Interviewer: What is the target, and where is its site?

Designer: It is a PqqD family protein, or possibly one domain of it, from unclassified Candidatus Rokubacteria. The site spans helices, strands and loops, mixing hydrophobic and charged side chains.

Interviewer: The target sequence is: MILSKSPATAWRVIEGEAVILSLDTKVFRGLNAVGSRVWELIDGRRSVDEIVTEIVGEFEVAPEVATRDVGTFVAELLEKRLVTAAPP

The binder, a nanobody, starts as: DVQLVESGGGLVQAGGSLRLSCAASGFTFSYATMYWGRQAPGKGREWVSGINDVGGYTAYASSVKGRFTISRDNAKNTLYLQMNNLKPEDTALYYCAKGPFGWLGDPEYWGQGTQVTVSS

Backbone model:
Amino acid sequence: MILSKSPATAWRVIEGEAVILSLDTKVFRGLNAVGSRVWELIDGRRSVDEIVTEIVGEFEVAPEVATRDVGTFVAELLEKRLVTAAPP
Amino acid sequence: DVQLVESGGGLVQAGGSLRLSCAASGFTFSYATMYWGRQAPGKGREWVSGINDVGGYTAYASSVKGRFTISRDNAKNTLYLQMNNLKPEDTALYYCAKGPFGWLGDPEYWGQGTQVTVSS
């Protein structure tokens, strides 16, 4: 599955941290540095596994820990309809 | 499993100092926002201080600003709180806490706490 940012969002990066507005719910949500990096990597060209690979390469983190954390975070983004998934 | 283990509490006279430590395991400490909170007898839990993942941004409750210093050592997976000029109202159970992965938001995991008692 390939991940894209939902067209129903507006977002800005302020000092390296993303703020996302859902246009459907009118809710603002802030991301920290690692969350903002995951958000940046969600560009319509990467699967969750490919995002995990980038996070492992940039942070000193065990791959199995990153898989769990990124996977949970992406599932939350999908649930909140901030991100969509499509077949490659 | 996430584990947060606080230490360094004790009995100290007003005006004194203590340094609290929080040993962290079960997650990647270096990308977690970390917090100290406290709970005084008969009161709810109160936010005390926070520090971002690399240590470049710190924040404090107004009641402790100028007296407490939060810091972290990412190589040792340890969070610290230096408490100076302690007052009897600082008496509380002090908790280390971990923020959620990815989000700016309230802490999701808390330690068991270490008791600080400040006598007049």

How should I read the results?

Designer: Every structure, and every gain, loss or tie, is computed rather than measured. Each step mutates the best design so far, called the reference. Numbering runs sequentially along each chain, without an antibody scheme.

Interviewer: What does W103M, in the binder's CDR3 loop, do?

Designer: The start has no reliable pose, so W103's partners are unknown. The variant scores below the reference. Its placement is uncertain too, so contacts cannot explain the drop.

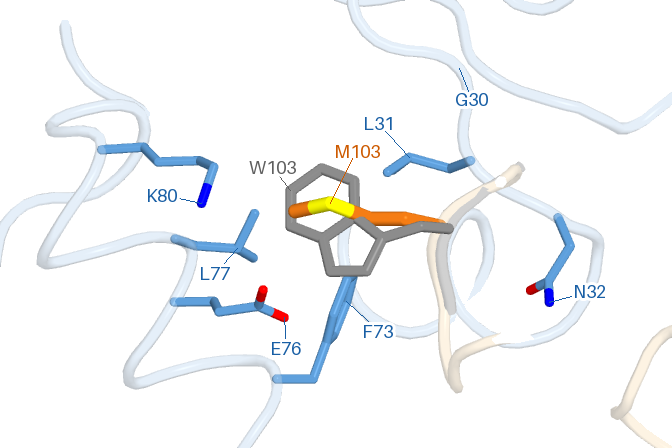
W103M is shown near target L31, F73 and L77, with the old side chain gray, the new one orange and target residues blue. Each close-up shows one of several predicted models, with close polar atoms joined by dashes; a bond that most other predictions lack is treated as absent in the text.

Interviewer: And F101G, in the same loop?

Designer: F101 likewise has no dependable contacts to read. Glycine scores below the reference and leaves the pose unresolved, so phenylalanine stays.

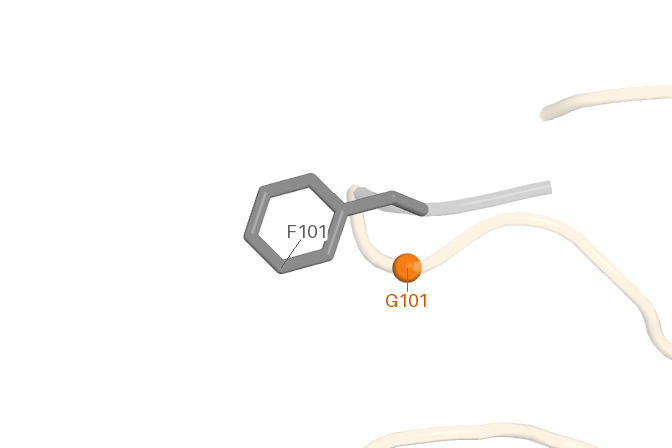
F101G is shown with the old binder laid onto the new pose and no target residue close enough to draw.

Interviewer: What about G102Q next door?

Designer: What G102 touches is also unknown. This step scores below the reference, again without a trustworthy structure to say why.

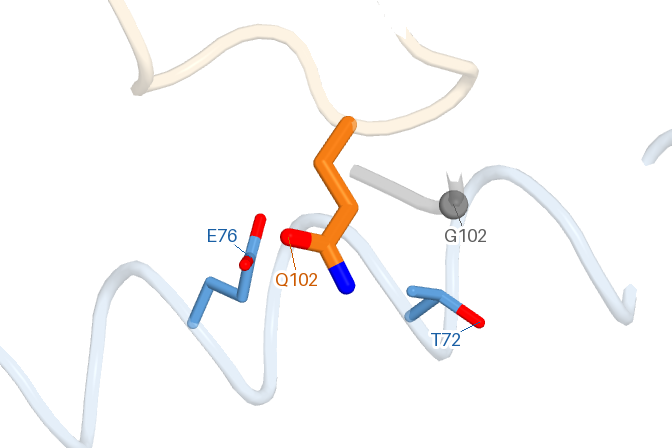
G102Q is shown near target T72 and E76, with the old binder laid onto the new pose.

Interviewer: How does S30R+Y31I, in CDR1, fare?

Designer: Neither old residue has known partners. The pair scores far above the reference and is carried forward. A pose now emerges: binder R30 hydrogen-bonds to the backbone of target F59 and E60 and rests against E60, while binder I31 meets target V34 and F59. Arginine's reach probably suits that backbone, and isoleucine the hydrophobic patch, but neither can take the credit alone.

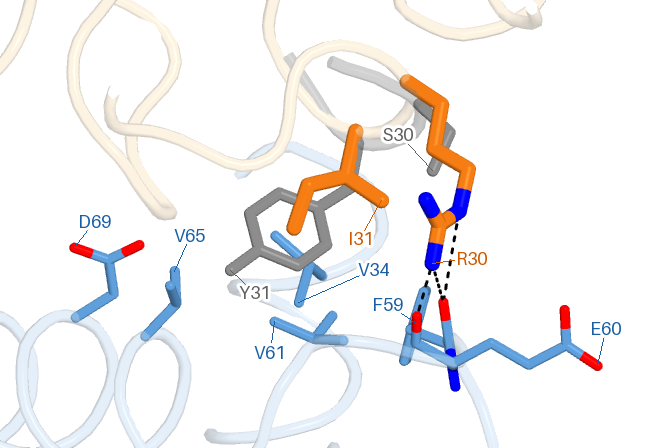
S30R+Y31I is shown with target V34, F59, E60 and V61.

Interviewer: What does F101G do in this background?

Designer: Here F101 nestles against target V34, D69, V70 and F73. Glycine scores far below the reference. The pose becomes uncertain, probably because nothing replaces the ring on that largely hydrophobic helical surface.

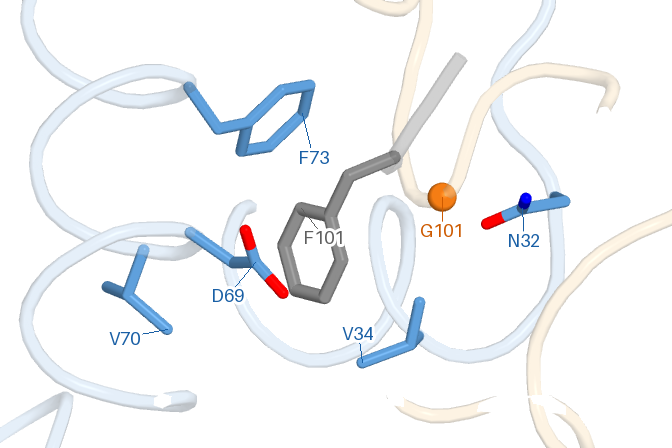
F101G is laid onto the earlier design's pose, beside target V34, D69, V70 and F73.

Interviewer: And F101N?

Designer: It replaces the same ring on the same patch, and scores far below the reference. No reliable pose remains. A small polar amide seems a poor substitute among valines and a phenylalanine.

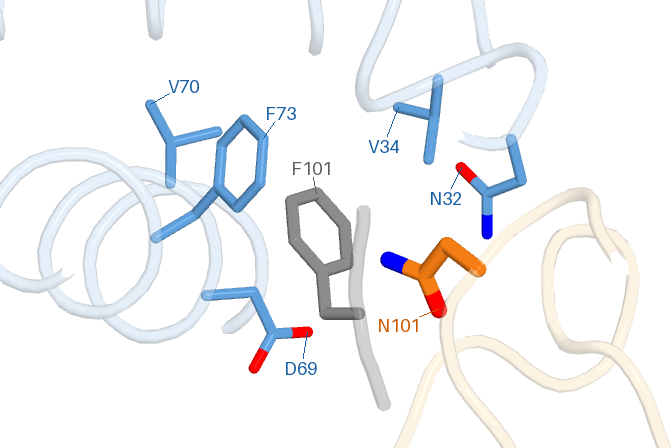
F101N is laid onto the earlier design's pose, beside target V34, D69, V70 and F73.

Interviewer: What if F101I puts a branched hydrophobic residue on that patch?

Designer: That scores below the reference. Of the ring's partners, I101 keeps only D69. Binder T28 gains hydrogen bonds to target D69, while binder R30 loses its bond to target E60. Hydrophobicity alone is apparently insufficient.

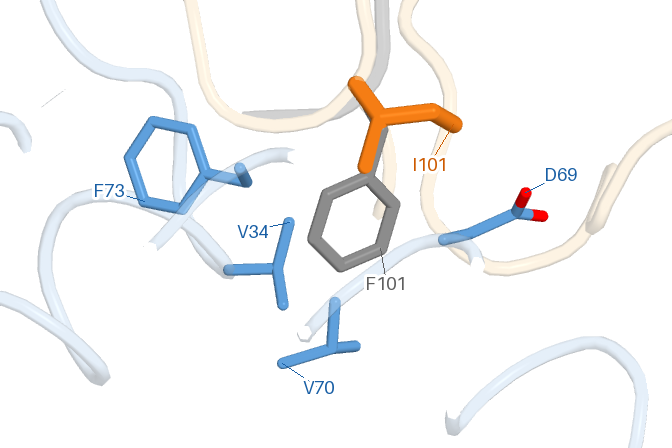
F101I is shown with target V34, D69, V70 and F73.

Interviewer: What happens with L104W, further along CDR3?

Designer: L104 lies against target G30, L31 and N32, bonding backbone to backbone with G30. Tryptophan scores far above the reference and is kept. It preserves those contacts and adds a hydrogen bond to target E17, plausibly because its ring has an NH donor that leucine lacks. Binder T33 and N52 also gain hydrogen bonds to target N32 and E17 respectively, though binder G26 loses one to target R68.

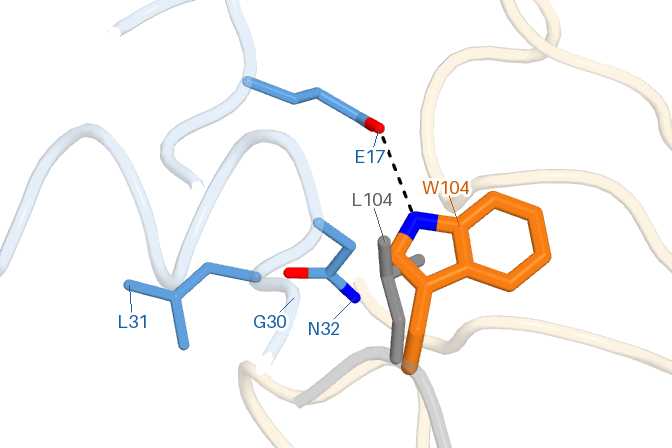
L104W is shown with target E17, G30, L31 and N32.

Interviewer: How about R30T+Y57F?

Designer: R30 holds the backbone of target F59 and E60, while Y57, in CDR2, only grazes target E15 and E17. Together the mutations score far below the reference. T30 keeps just the bond to E60, F57 remains peripheral, and binder I31 leaves target V34. The contacts suggest that threonine is too short, but this step doesn't separate the mutations.

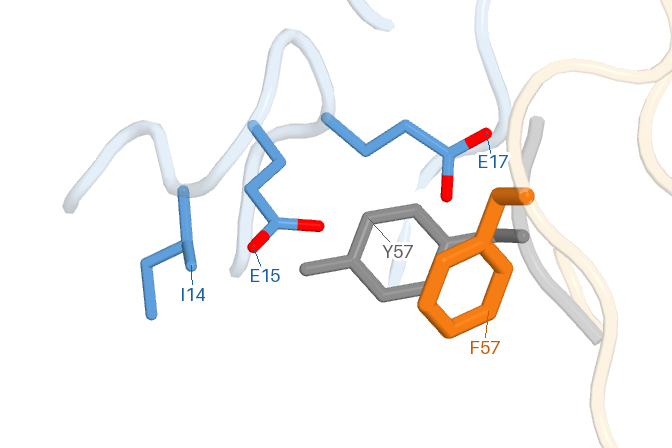
Y57F is shown with target I14, E15 and E17.

Interviewer: And R30S+T33Y, both in CDR1?

Designer: R30 has those backbone bonds, and T33 hydrogen-bonds to target N32. This variant scores far below the reference and cannot be placed reliably. Lost reach at 30, added bulk at 33, or both could be responsible.

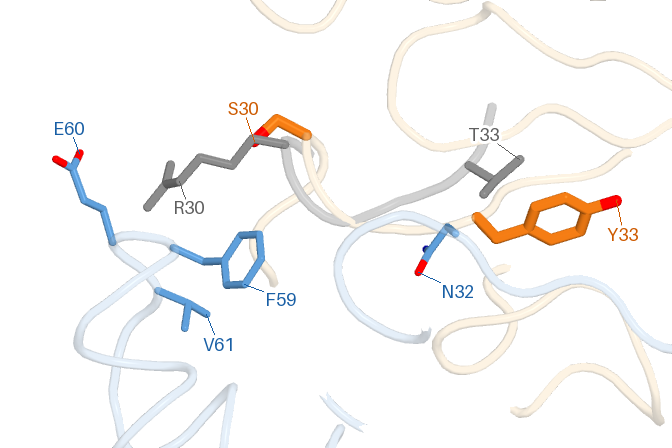
R30S+T33Y is shown with target N32, F59, E60 and V61.

Interviewer: What does G102I do?

Designer: G102 shares a backbone hydrogen bond with target N32. With isoleucine, the design scores far below the reference and loses its defined pose. Such a close approach may leave no room for a side chain, which would also fit the glutamine result.

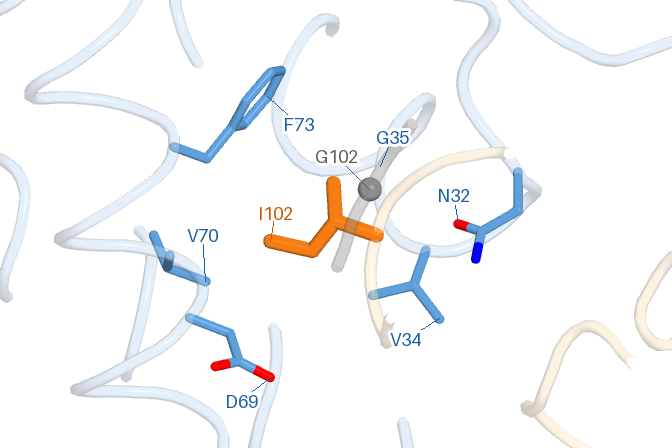
G102I is shown with target N32, V34, G35 and F73.

Interviewer: What about T28D, in CDR1?

Designer: T28 just brushes target V65. Aspartate scores far below the reference. D28 skims target V61, and binder R30 loses its bond to target F59. Negative charge may be unwelcome near acidic target E60, though these small contact changes hardly explain so large a drop.

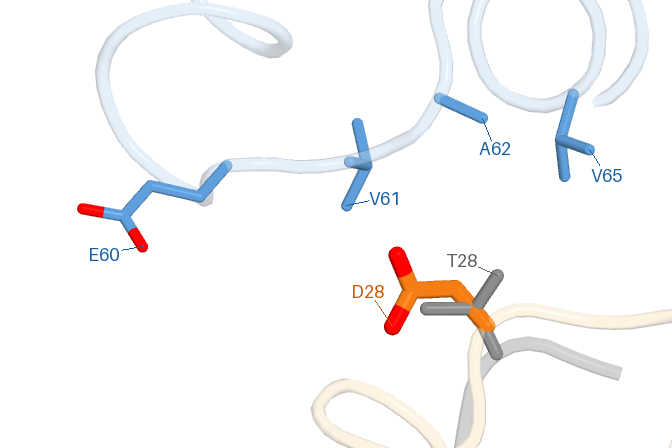
T28D is shown with target E60, V61, A62 and V65.

Interviewer: How does N52K, in CDR2, turn out?

Designer: N52 touches target E17 and hydrogen-bonds to it. Lysine scores below the reference. It forms a salt bridge with E17, and some packing is gained elsewhere, but binder I31, T33 and D53 lose contacts with target V61, N32 and A33 respectively. Fitting the longer side chain may cost more than the charge pair returns.

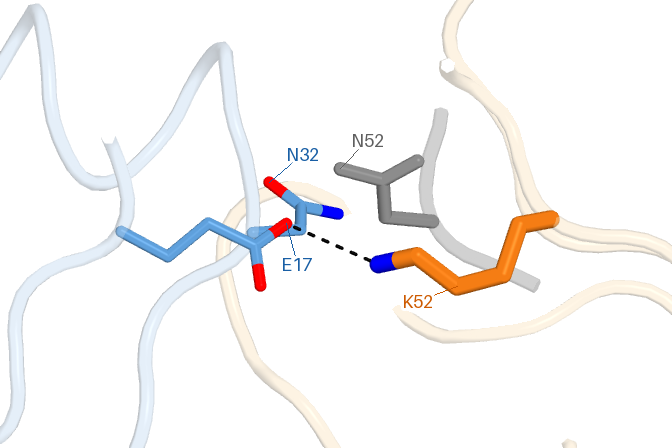
N52K is shown with target E17 and N32.

Interviewer: Back in CDR3, what of F101L?

Designer: F101 still sits against target V34, D69, V70 and F73. Leucine scores far below the reference. Like isoleucine, it reaches only D69. Binder R30 also loses its backbone bonds and binder I31 leaves target F59, suggesting that the ring helps position CDR1 too.

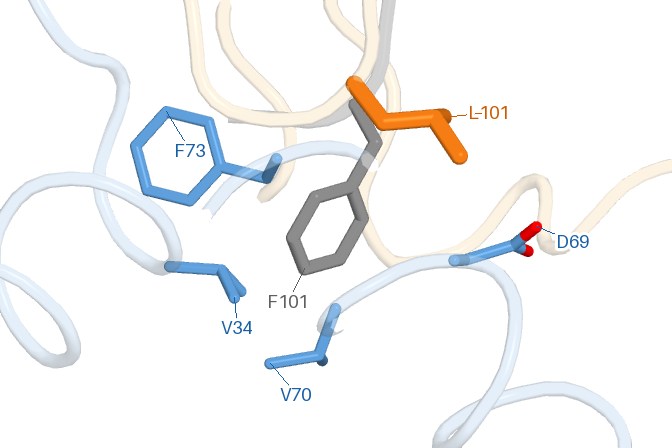
F101L is shown with target V34, D69, V70 and F73.

Interviewer: And F101W, with a larger ring on that same patch?

Designer: It scores below the reference. W101 keeps phenylalanine's partners, adds target V38 and hydrogen-bonds to D69, but binder I31 loses target V34 and V61. The extra bulk may displace its neighbor, so F101 stays.

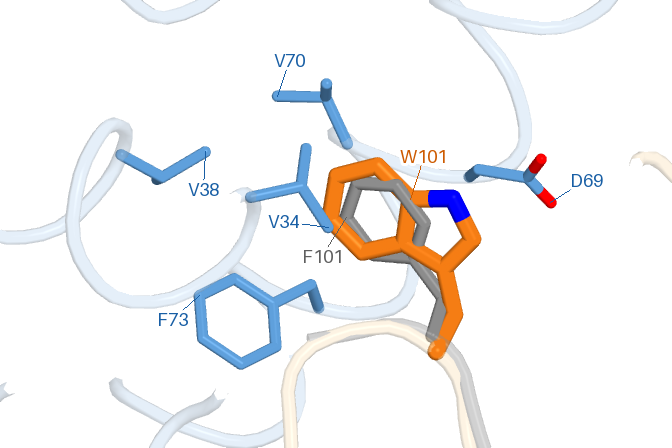
F101W is shown with target V34, V38, D69, V70 and F73.

Interviewer: What happens with Y57K, in CDR2?

Designer: Y57 makes only glancing contact with target E15 and E17. Lysine scores above the reference and is retained. K57 lies against E17 and forms a salt bridge with it, although binder I31 loses target V34. Unlike lysine at 52, it replaces a residue with little contact to lose, which may be why it pays.

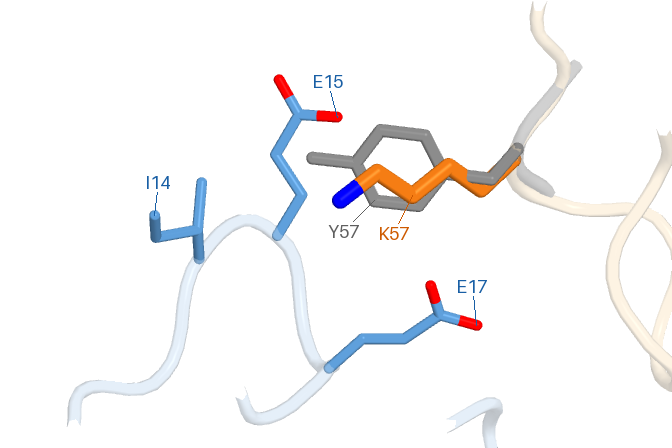
Y57K is shown with target I14, E15 and E17.

Interviewer: Which design ranks highest overall?

Designer: The one carrying S30R+Y31I+Y57K+L104W, which scores far above the start and has a confidently predicted interface. Its sequence is: DVQLVESGGGLVQAGGSLRLSCAASGFTFRIATMYWGRQAPGKGREWVSGINDVGGKTAYASSVKGRFTISRDNAKNTLYLQMNNLKPEDTALYYCAKGPFGWWGDPEYWGQGTQVTVSS

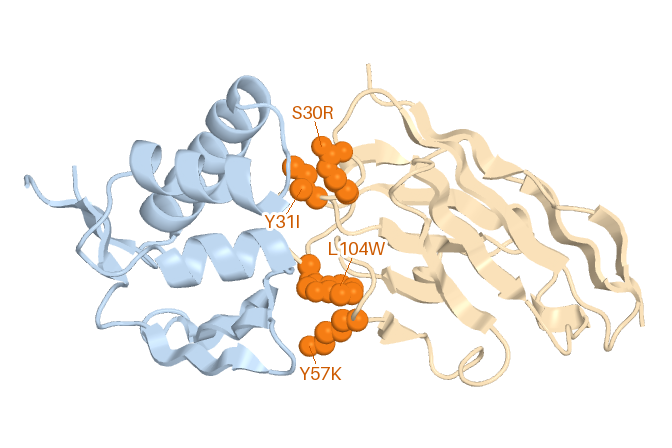
The final complex shows the target in pale blue and the binder in pale orange, with side chains that differ from the start as orange spheres.

Interviewer: So what does this target want from a binder?

Designer: In CDR3, the predictions favor phenylalanine at 101 against the target's helices, glycine at 102 for a close backbone approach, and tryptophan at 104 to reach target E17. They also favor tryptophan at 103, which in the final model lies against target R29, L31, F73, L77 and K80 and hydrogen-bonds to E76.

In CDR1, they favor a long hydrogen-bond donor at 30 together with a compact hydrophobic residue at 31, both meeting the target loop around F59. In CDR2, asparagine at 52 and lysine at 57 share target E17.

They disfavor replacing the ring at 101, even with a larger one, adding a side chain at 102, and placing aspartate at 28 or lysine at 52. Shortening R30 looks costly too, though it appears only in paired mutations. Throughout, a new contact has to be weighed against those it disturbs.